# Nanobody design against a DUF695 domain-containing protein

The target is a DUF695 domain-containing protein from Hyphomicrobiales.

Target sequence: MRRKGELSRAAIDHGWPFQVALPTEDERGERLRFDRDAERFCRGLHLSLAPRQHHVCRDDKWWTIYCFAEAEHAERFRKAFDGVPFDPRERGKGRSWMKWEASPKHRGP

Starting nanobody, numbered sequentially along the chain: EVQLVESGGGLVQAGESLRLSCAASGSLSSGSTLGWYRQPPGKQREGVAAIFASGFTSYAESVKGRFAISKANAKNTVYLQMNSLRPEDTAVYYCKVRNRQQFYWGQGTQVTVSS

Modelled complex:
């Protein structure tokens, strides 16, 4: 759900296409604390983190997607937090928009 | 499966120091995140300190400059050095690990700071 004044997911994908997935904390206070830590890390290193994150689900597990305007910034964040690269094209379509689906390129031979 | 055992808690006077240890059993990846949380009497659990795979550290504002988190990767152990303790630092302290996209918690160790 998008708050008034927030950029759409499409606007985030356009301006911050280099994205990293981290597992979402189960407890709300822990999620908020982690988001603050991630923001402080990015601000201290001048990384181009988008103003909001979004979430996707795979195998009944929630992931938080951190989005960057530059590929180098995303890779620094990924290494610092043991993250997984996320390709916006792997997001589900229609009613499945919150699902993280395997890329056709990564389907087995 | 990861199991965490905290130690080093106890009763101390204001101004004194304690060092908490959290030993992890099982396999920790080099990318794991380790942290300390605390639950003061009658209050919600709150984050105290965290150390990430990169070595980046984070602290709650109330403990910044007094507490230091560190880890010994060879021993699968994370430490919390707590200096200049105050009565408001009284809480049960918990170790938490994020390892291979799963979360694990310790049982907690009591820290009591008397004036």
């Amino acid at each position: 759900m998008r708050r008034k004044g927030e950029l759409s997911r499409a606007a985030i994908d356009h301006g911050w296409p280099f994205q990293v997935a981290l597992p979402t904390e189960d407890e709300r206070g822990e999620r908020l604390r982690f988001d603050r830590d991630a923001e402080r890390f990015c601000r201290g290193l001048h990384l181009s983190l988008a103003p909001r994150q979004h979430h996707v689900c795979r195998d009944d597990k929630w992931w938080t997607i951190y989005c960057f305007a530059e590929a180098e910034h995303a890779e620094r964040f990924r290494k610092a937090f043991d993250g997984v690269p996320f390709d916006p094209r792997e997001r589900g379509k229609g009613r499945s928009w919150m699902k993280w689906e395997a890329s056709p390129k990564h389907r087995g031979p | 499966e990861v199991q965490l055992v905290e130690s080093g808690g106890g009763l101390v006077q204001a101004g004194e120091s304690l060092r908490l240890s959290c030993a992890a059993s099982g396999s920790l990846s080099s990318g794991s995140t380790l942290g300390w949380y605390r639950q003061p009497p009658g209050k919600q659990r709150e984050g105290v300190a965290a150390i990430f795979a990169s070595g980046f550290t984070s602290y709650a504002e109330s403990v910044k400059g007094r507490f230091a988190i560190s880890k010994a990767n060879a021993k699968n152990t994370v430490y919390l050095q707590m200096n200049s303790l105050r009565p408001e630092d009284t809480a049960v302290y918990y170790c938490k690990v994020r390892n291979r996209q799963q979360f694990y918690w310790g049982q907690g160790t009591q820290v009591t700071v008397s004036s």

Every structure and effect described here is a computer prediction, not a measurement.

## Design 1

Problem: What does p.Gly31Gln do in the nanobody's CDR1?

Solution: The predicted effect is neutral, and the change is not kept. Gly31 only grazes the target's Asp82, whereas glutamine rests against it. Elsewhere, binder Arg45 gains a salt bridge to target Glu27 while binder Lys96 loses one to Glu30, so gains and losses may cancel.

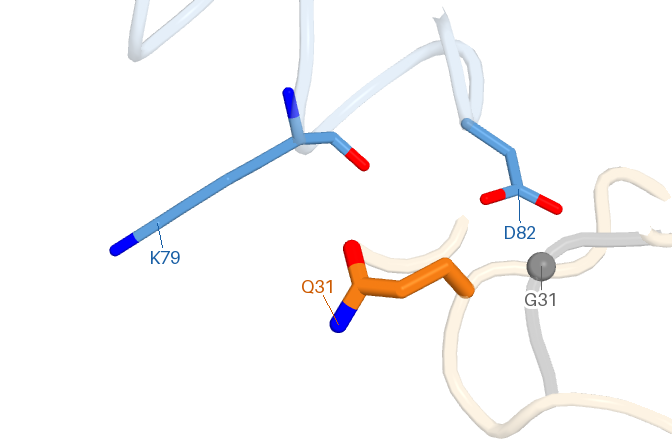
Close-up of p.Gly31Gln, with the old side chain gray, the new one orange and target Lys79 and Asp82 blue. Dashes in these pictures mark polar contacts in a single prediction; a bond that most other predictions lack is treated as absent in the text.

## Design 2

Problem: How do p.Ser58Asn in CDR2 and p.Lys96Asn in CDR3 fare together?

Solution: The pair underperforms in silico and is dropped. In the working design, Ser58 hydrogen-bonds to target Asp37, and Lys96 forms salt bridges with target Glu25 and Glu30. The variant cannot be placed reliably. Losing a positive charge beside acidic residues is a plausible cause, but either change could be responsible.

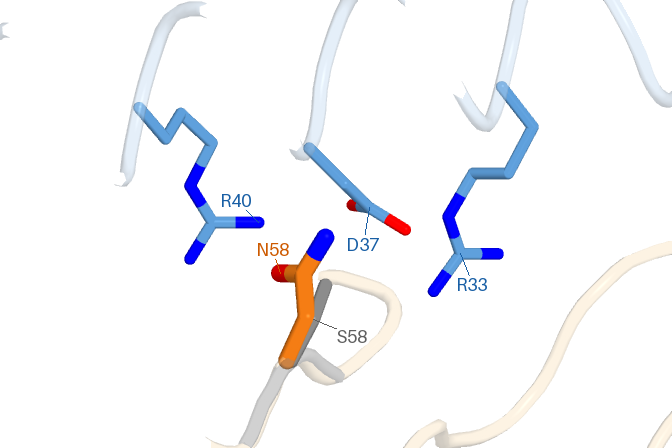
p.Ser58Asn near target Arg33, Asp37 and Arg40, with the variant laid onto the earlier pose.

## Design 3

Problem: What follows from p.Ala53Gly in CDR2?

Solution: The predicted effect is positive, and this becomes the working design. Alanine and glycine both just brush target Ala80, so the contacts do not explain the gain. Removing the methyl group may give the loop more room or flexibility.

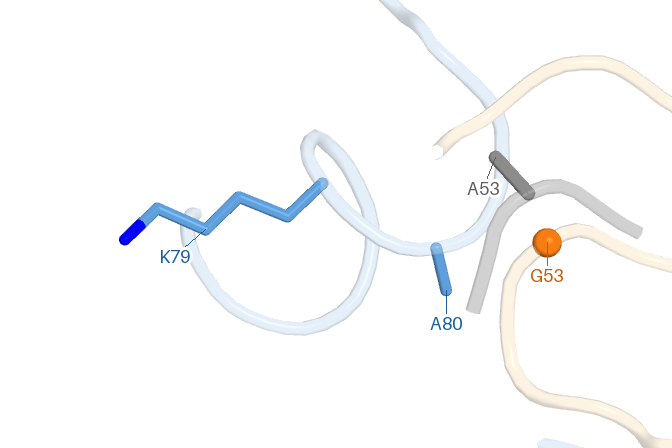
p.Ala53Gly beside target Lys79 and Ala80.

## Design 4

Problem: How does p.Gln101His fare in CDR3?

Solution: It underperforms in silico, so glutamine stays. Both residues lie against target Pro23, Trp63 and Val84 and hydrogen-bond to the Asp82 backbone. Histidine adds a bond from its own backbone to target Lys61, while binder Ser58 loses one to target Arg33. The local contacts give no clear reason for the decline.

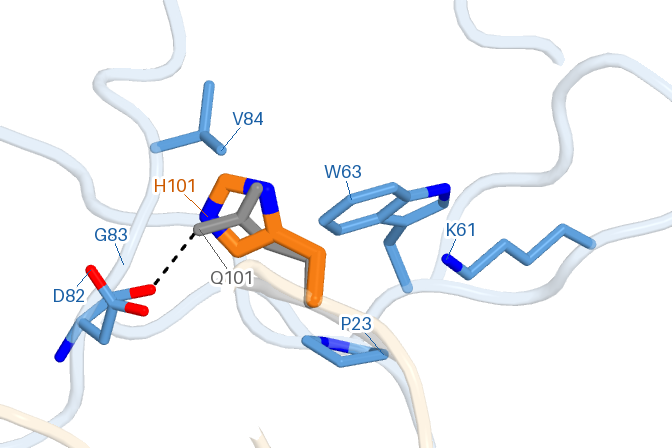
p.Gln101His among target Pro23, Lys61, Trp63, Asp82, Gly83 and Val84.

## Design 5

Problem: What happens with p.Ser58Met in CDR2?

Solution: The predicted effect is strongly negative, and serine is retained. Its hydroxyl hydrogen-bonds to target Arg33 and Asp37, whereas the methionine variant has no dependable binding mode. A long, nonpolar side chain probably suits this charged spot poorly.

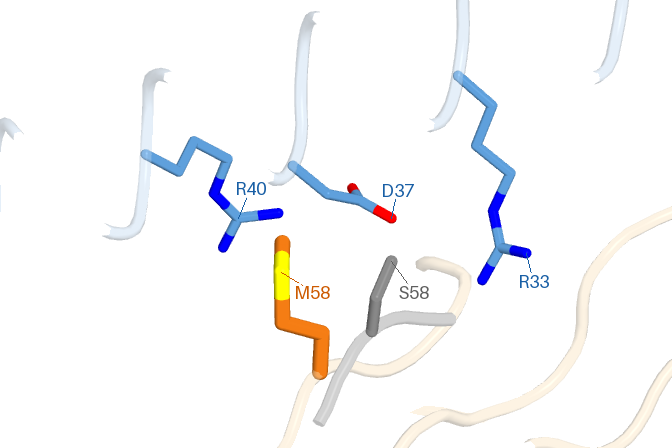
p.Ser58Met with target Arg33, Asp37 and Arg40.

## Design 6

Problem: What comes of combining p.Ser29Asp, p.Gly53Leu, p.Phe56Val and p.Phe103Asn across the three CDRs?

Solution: The set underperforms badly in silico and is discarded. Beforehand, Ser29 hydrogen-bonds to target Asp82, Gly53 skims Ala80, Phe56 leans on Arg40, and Phe103 covers Pro23, Thr24 and Glu25. The variant's placement is uncertain. Charge repulsion at 29, crowding at 53 and lost aromatic surface are all possible causes.

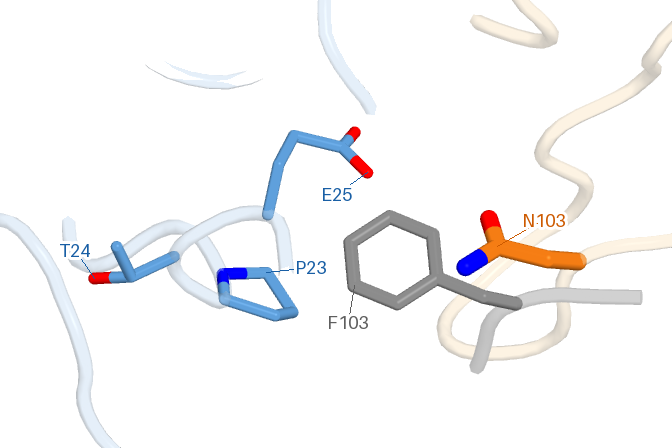
p.Phe103Asn near target Pro23, Thr24 and Glu25.

## Design 7

Problem: What does p.Phe52Tyr do in CDR2?

Solution: Tyrosine outperforms phenylalanine in silico and joins the working design. The ring still meets target Phe34, Asp37 and Phe81, and the new hydroxyl hydrogen-bonds to Asp37, which may help at this partly aromatic, partly polar site. Binder Phe56 also reaches Asp37, and the backbone of binder Gln101 bonds to target Lys61.

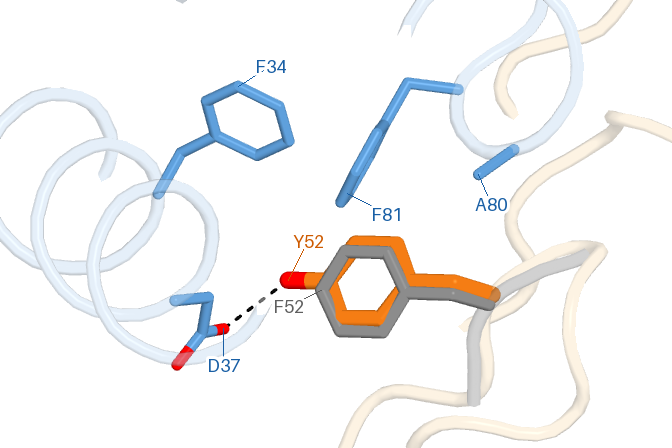
p.Phe52Tyr with target Phe34, Asp37, Ala80 and Phe81.

## Design 8

Problem: What is the effect of p.Tyr59Lys in CDR2?

Solution: The prediction is essentially unchanged, and the working design stands. Tyr59 has only a glancing contact with target Arg33, and lysine has no consistent partner. This position appears peripheral.

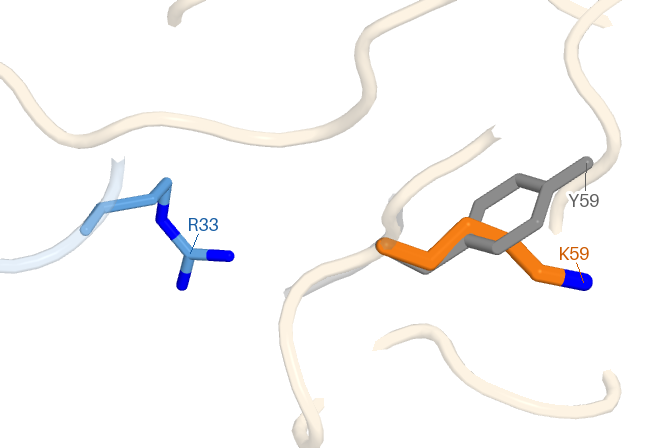
p.Tyr59Lys near target Arg33.

## Design 9

Problem: How do p.Gly31Ser and p.Thr33Ile fare together in CDR1?

Solution: The predicted effect is positive, and both are carried forward. Gly31 only skirts target residues 79 to 82, but serine hydrogen-bonds to the Lys79 backbone and touches Lys79 and Asp82. Thr33 has no lasting contact, whereas isoleucine nestles against target Phe34, Phe81 and Asp82, a natural match of nonpolar side chain and aromatic rings. Either change may drive the gain.

Elsewhere, binder Tyr37 gains a hydrogen bond to target Arg33, and the backbones of binder Gly53 and Gln101 bond to the Ala80 backbone and to Asp82, respectively. Binder Ser29 loses its bond to Asp82, and binder Arg98 lets go of Pro23 and the Phe81 backbone.

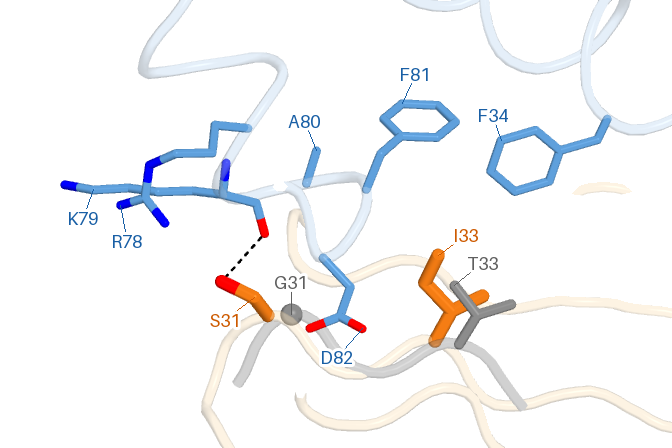
p.Gly31Ser and p.Thr33Ile with target Phe34 and the stretch from Arg78 to Asp82.

## Design 10

Problem: What results from p.Ala50Val, p.Tyr52His and p.Phe56Trp in CDR2, with p.Gln102Tyr in CDR3?

Solution: This design falls far behind in silico and is set aside. Ala50 and Gln102 are only marginally in contact with target Arg33 and Lys61, respectively. Tyr52, however, sits against target Phe34, Asp37 and Phe81, and Phe56 against Asp37, Arg40 and Phe41. No trustworthy complex emerges. Resizing both rings may spoil their fit, though no change is isolated.

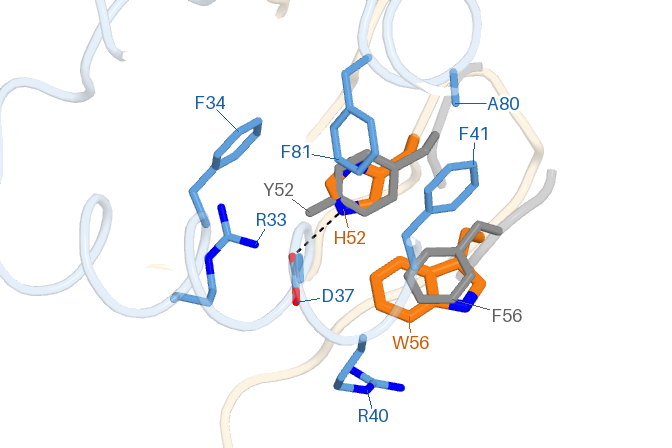
p.Tyr52His and p.Phe56Trp near target Phe34, Asp37, Arg40, Phe41 and Phe81.

## Design 11

Problem: What happens when CDR2 takes p.Tyr52Leu, p.Phe56Ile, p.Thr57Ile and p.Ser58Thr?

Solution: The predicted effect is sharply negative, and none is kept. In the working design, Tyr52 and Ser58 hydrogen-bond to target Asp37, Phe56 lies along the same helix, and the Thr57 backbone bonds to target Arg40. The variant finds no convincing position, perhaps because branched aliphatic side chains replace both flat rings.

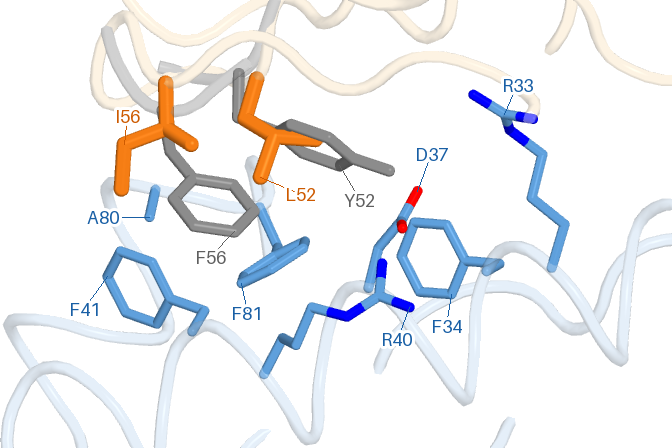
p.Tyr52Leu and p.Phe56Ile near target Phe34, Asp37, Arg40, Phe41 and Phe81.

## Design 12

Problem: How do p.Ser31Pro and p.Ile33Phe in CDR1 combine with p.Phe56His and p.Thr57Ser in CDR2?

Solution: Together they underperform by a wide margin in silico and are dropped. The original residues hold target Lys79 (through Ser31), Phe34 and Phe81 (Ile33), Phe41 (Phe56) and Arg40 (Phe56 and Thr57). How the variant would sit is unresolved. Proline lacks serine's hydroxyl, phenylalanine may crowd position 33, and histidine is more polar than the ring it replaces. Any of these could matter.

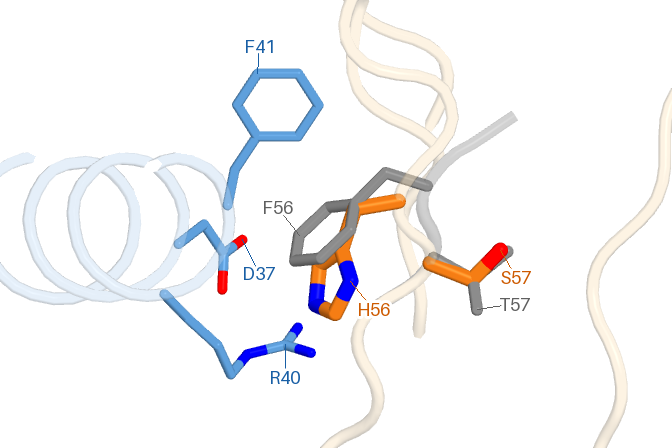
p.Phe56His and p.Thr57Ser near target Asp37, Arg40 and Phe41, with the variant laid onto the earlier pose.

## Design 13

Problem: What do p.Tyr52Arg, p.Phe56Val and p.Ser58Asp in CDR2 do alongside p.Arg100Lys in CDR3?

Solution: The predicted effect is negative, so the working design stays. Arg52 forms a salt bridge with target Asp37 but gives up tyrosine's contacts with Phe34 and Phe81. Val56 loses its hold on the target. Asp58 touches target Arg33 but puts a like charge beside Asp37, where serine made a hydrogen bond. Lys100 lacks Arg100's backbone bond to target Asp82.

Binder Ile33 also slips from Phe81 and Asp82. The new salt bridge and fresh contacts from binder Ser29, Ser31 and Arg98 apparently cannot offset the combined losses.

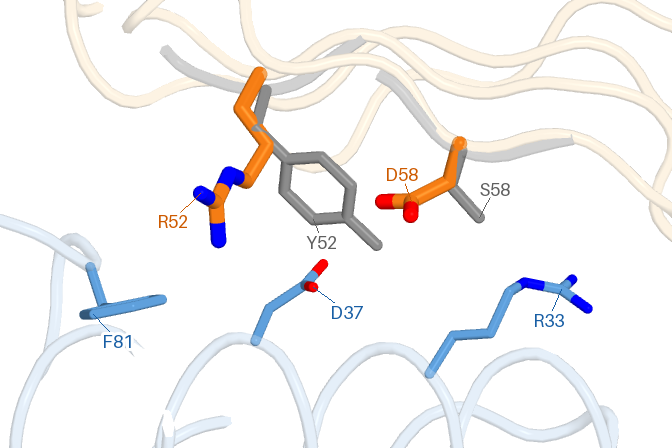
p.Tyr52Arg and p.Ser58Asp with target Arg33, Asp37 and Phe81, with the old binder laid onto the new pose.

## Design 14

Problem: What follows from p.Arg98Val in CDR3?

Solution: Valine underperforms severely in silico, and arginine remains. Arg98 forms a salt bridge with target Glu25, hydrogen-bonds to the Pro23 backbone and lies against Phe34. The variant yields no credible arrangement, probably because valine has neither the reach nor the charge for these roles.

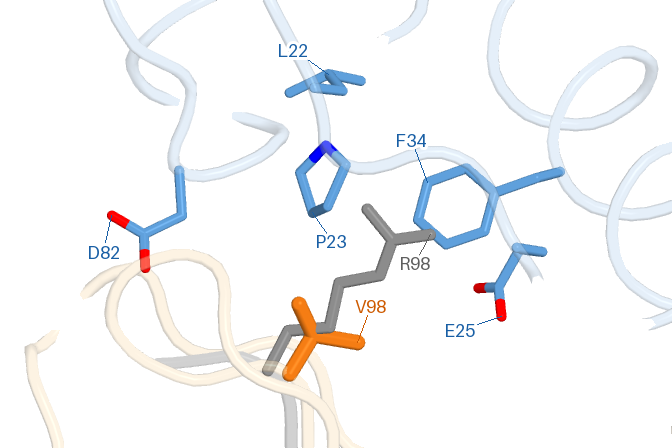
p.Arg98Val with target Leu22, Pro23, Glu25, Phe34 and Asp82.

## Design 15

Problem: What comes of p.Ser30Asp, p.Ser32Ala, p.Ser54Leu and p.Phe103Ser across the three CDRs?

Solution: The set outperforms the working design in silico and replaces it. Binder positions 30 and 32 make no sustained contact before or after. Ser54 touches target Phe41 and Ala80, whereas leucine spreads over Arg76, Lys79 and Ala80, plausibly using the nonpolar stems of the basic side chains. Ser103 gives up phenylalanine's contacts with target Pro23 and Glu25, while binder Arg98 regains Pro23 and binder Tyr37 settles against target Arg33. No single change can be credited.

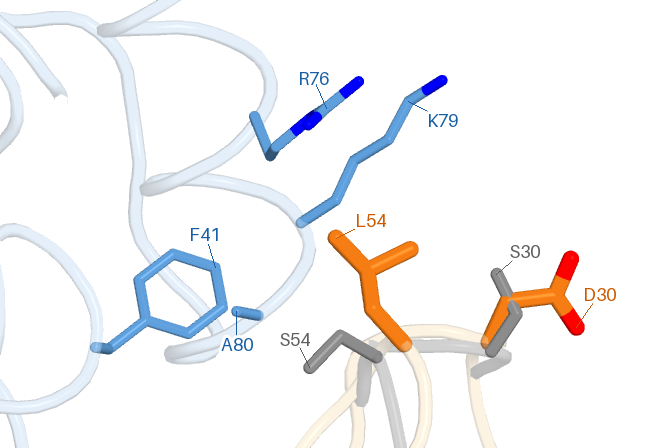
p.Ser54Leu and p.Ser30Asp, with target Phe41, Arg76, Lys79 and Ala80.

## Design 16

Problem: What does p.Tyr52Phe do in CDR2 at this stage?

Solution: The predicted effect is negligible, and tyrosine stays. Phenylalanine still meets target Asp37 and Phe81 but cannot hydrogen-bond to Asp37. Binder Phe56 picks up Phe81, and binder Tyr37 eases away from target Arg33. Compared with design 7, this suggests that the hydroxyl's value depends on its surroundings.

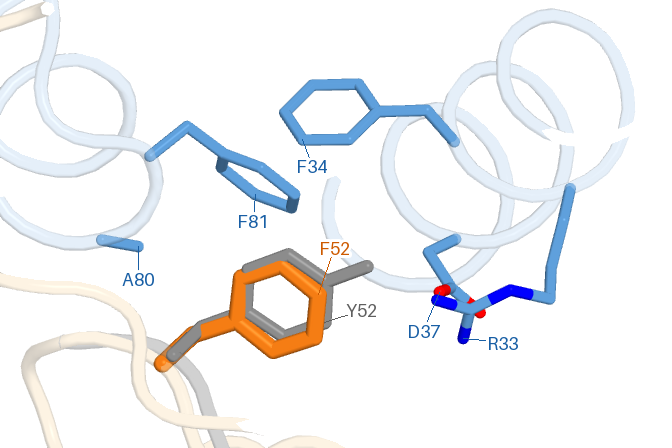
p.Tyr52Phe with target Arg33, Phe34, Asp37, Ala80 and Phe81.

## Design 17

Problem: How does p.Gly53Thr fare in CDR2?

Solution: The predicted effect is negative, and glycine is kept. Its backbone hydrogen bond with the backbone of target Ala80 gives way to a threonine bond to the Lys79 backbone. Binder Ser31 and Gln101 gain contacts, but Leu54 loses target Arg76 and Lys79, and Tyr37 no longer rests on Arg33. A side chain here probably hinders the loop's close approach.

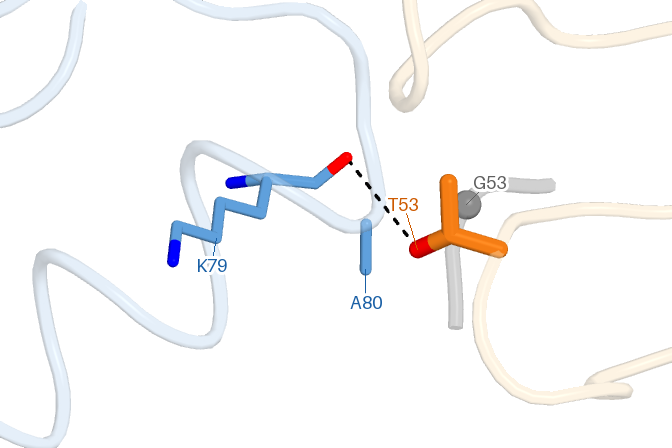
p.Gly53Thr beside target Lys79 and Ala80.

## What does this target want from a binder?

The best design overall is design 15, which includes the changes from designs 3, 7 and 9. It far outperforms the starting nanobody in silico, and its interface is modelled with confidence.

Final sequence: EVQLVESGGGLVQAGESLRLSCAASGSLSDSAILGWYRQPPGKQREGVAAIYGLGFTSYAESVKGRFAISKANAKNTVYLQMNSLRPEDTAVYYCKVRNRQQSYWGQGTQVTVSS

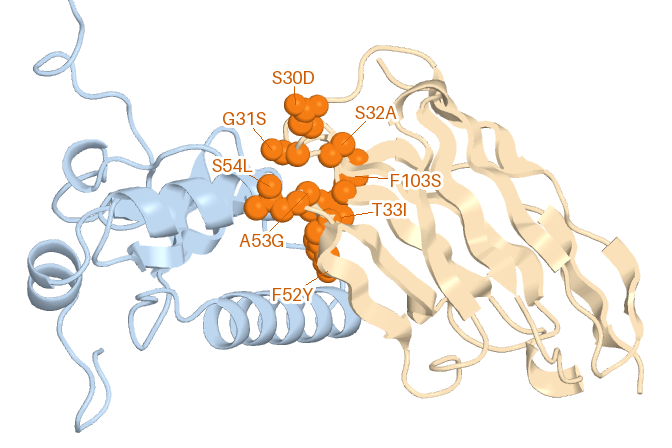
The final complex, with the target pale blue, the binder pale orange and side chains that differ from the start as orange spheres.

In CDR2, the predictions favor an aromatic ring at 52 against target Asp37 and Phe81, glycine at 53 beside Ala80, and a small hydroxyl side chain at 58 for Asp37. Phe56 covers target Arg40 and Phe41, and every design replacing it underperforms, though always with other changes. In CDR3, they favor long, positive Arg98 for target Pro23, Glu25 and Phe34, and glutamine over histidine at 101 beside Trp63 and Asp82.

Further support comes from polar Ser31 at the target's Lys79 backbone, nonpolar Ile33 at Phe34 and Phe81, and Leu54 at Arg76 and Lys79, although each arrives with other changes. Binder Lys96 pairs with target Glu25, and framework Tyr37 bonds to Glu30 and Arg33.

The predictions argue against a side chain at 53, a long nonpolar residue at 58 and a short, uncharged one at 98. Less directly, they also discourage a negative charge facing target Asp37 and replacing the rings at 52 and 56 together.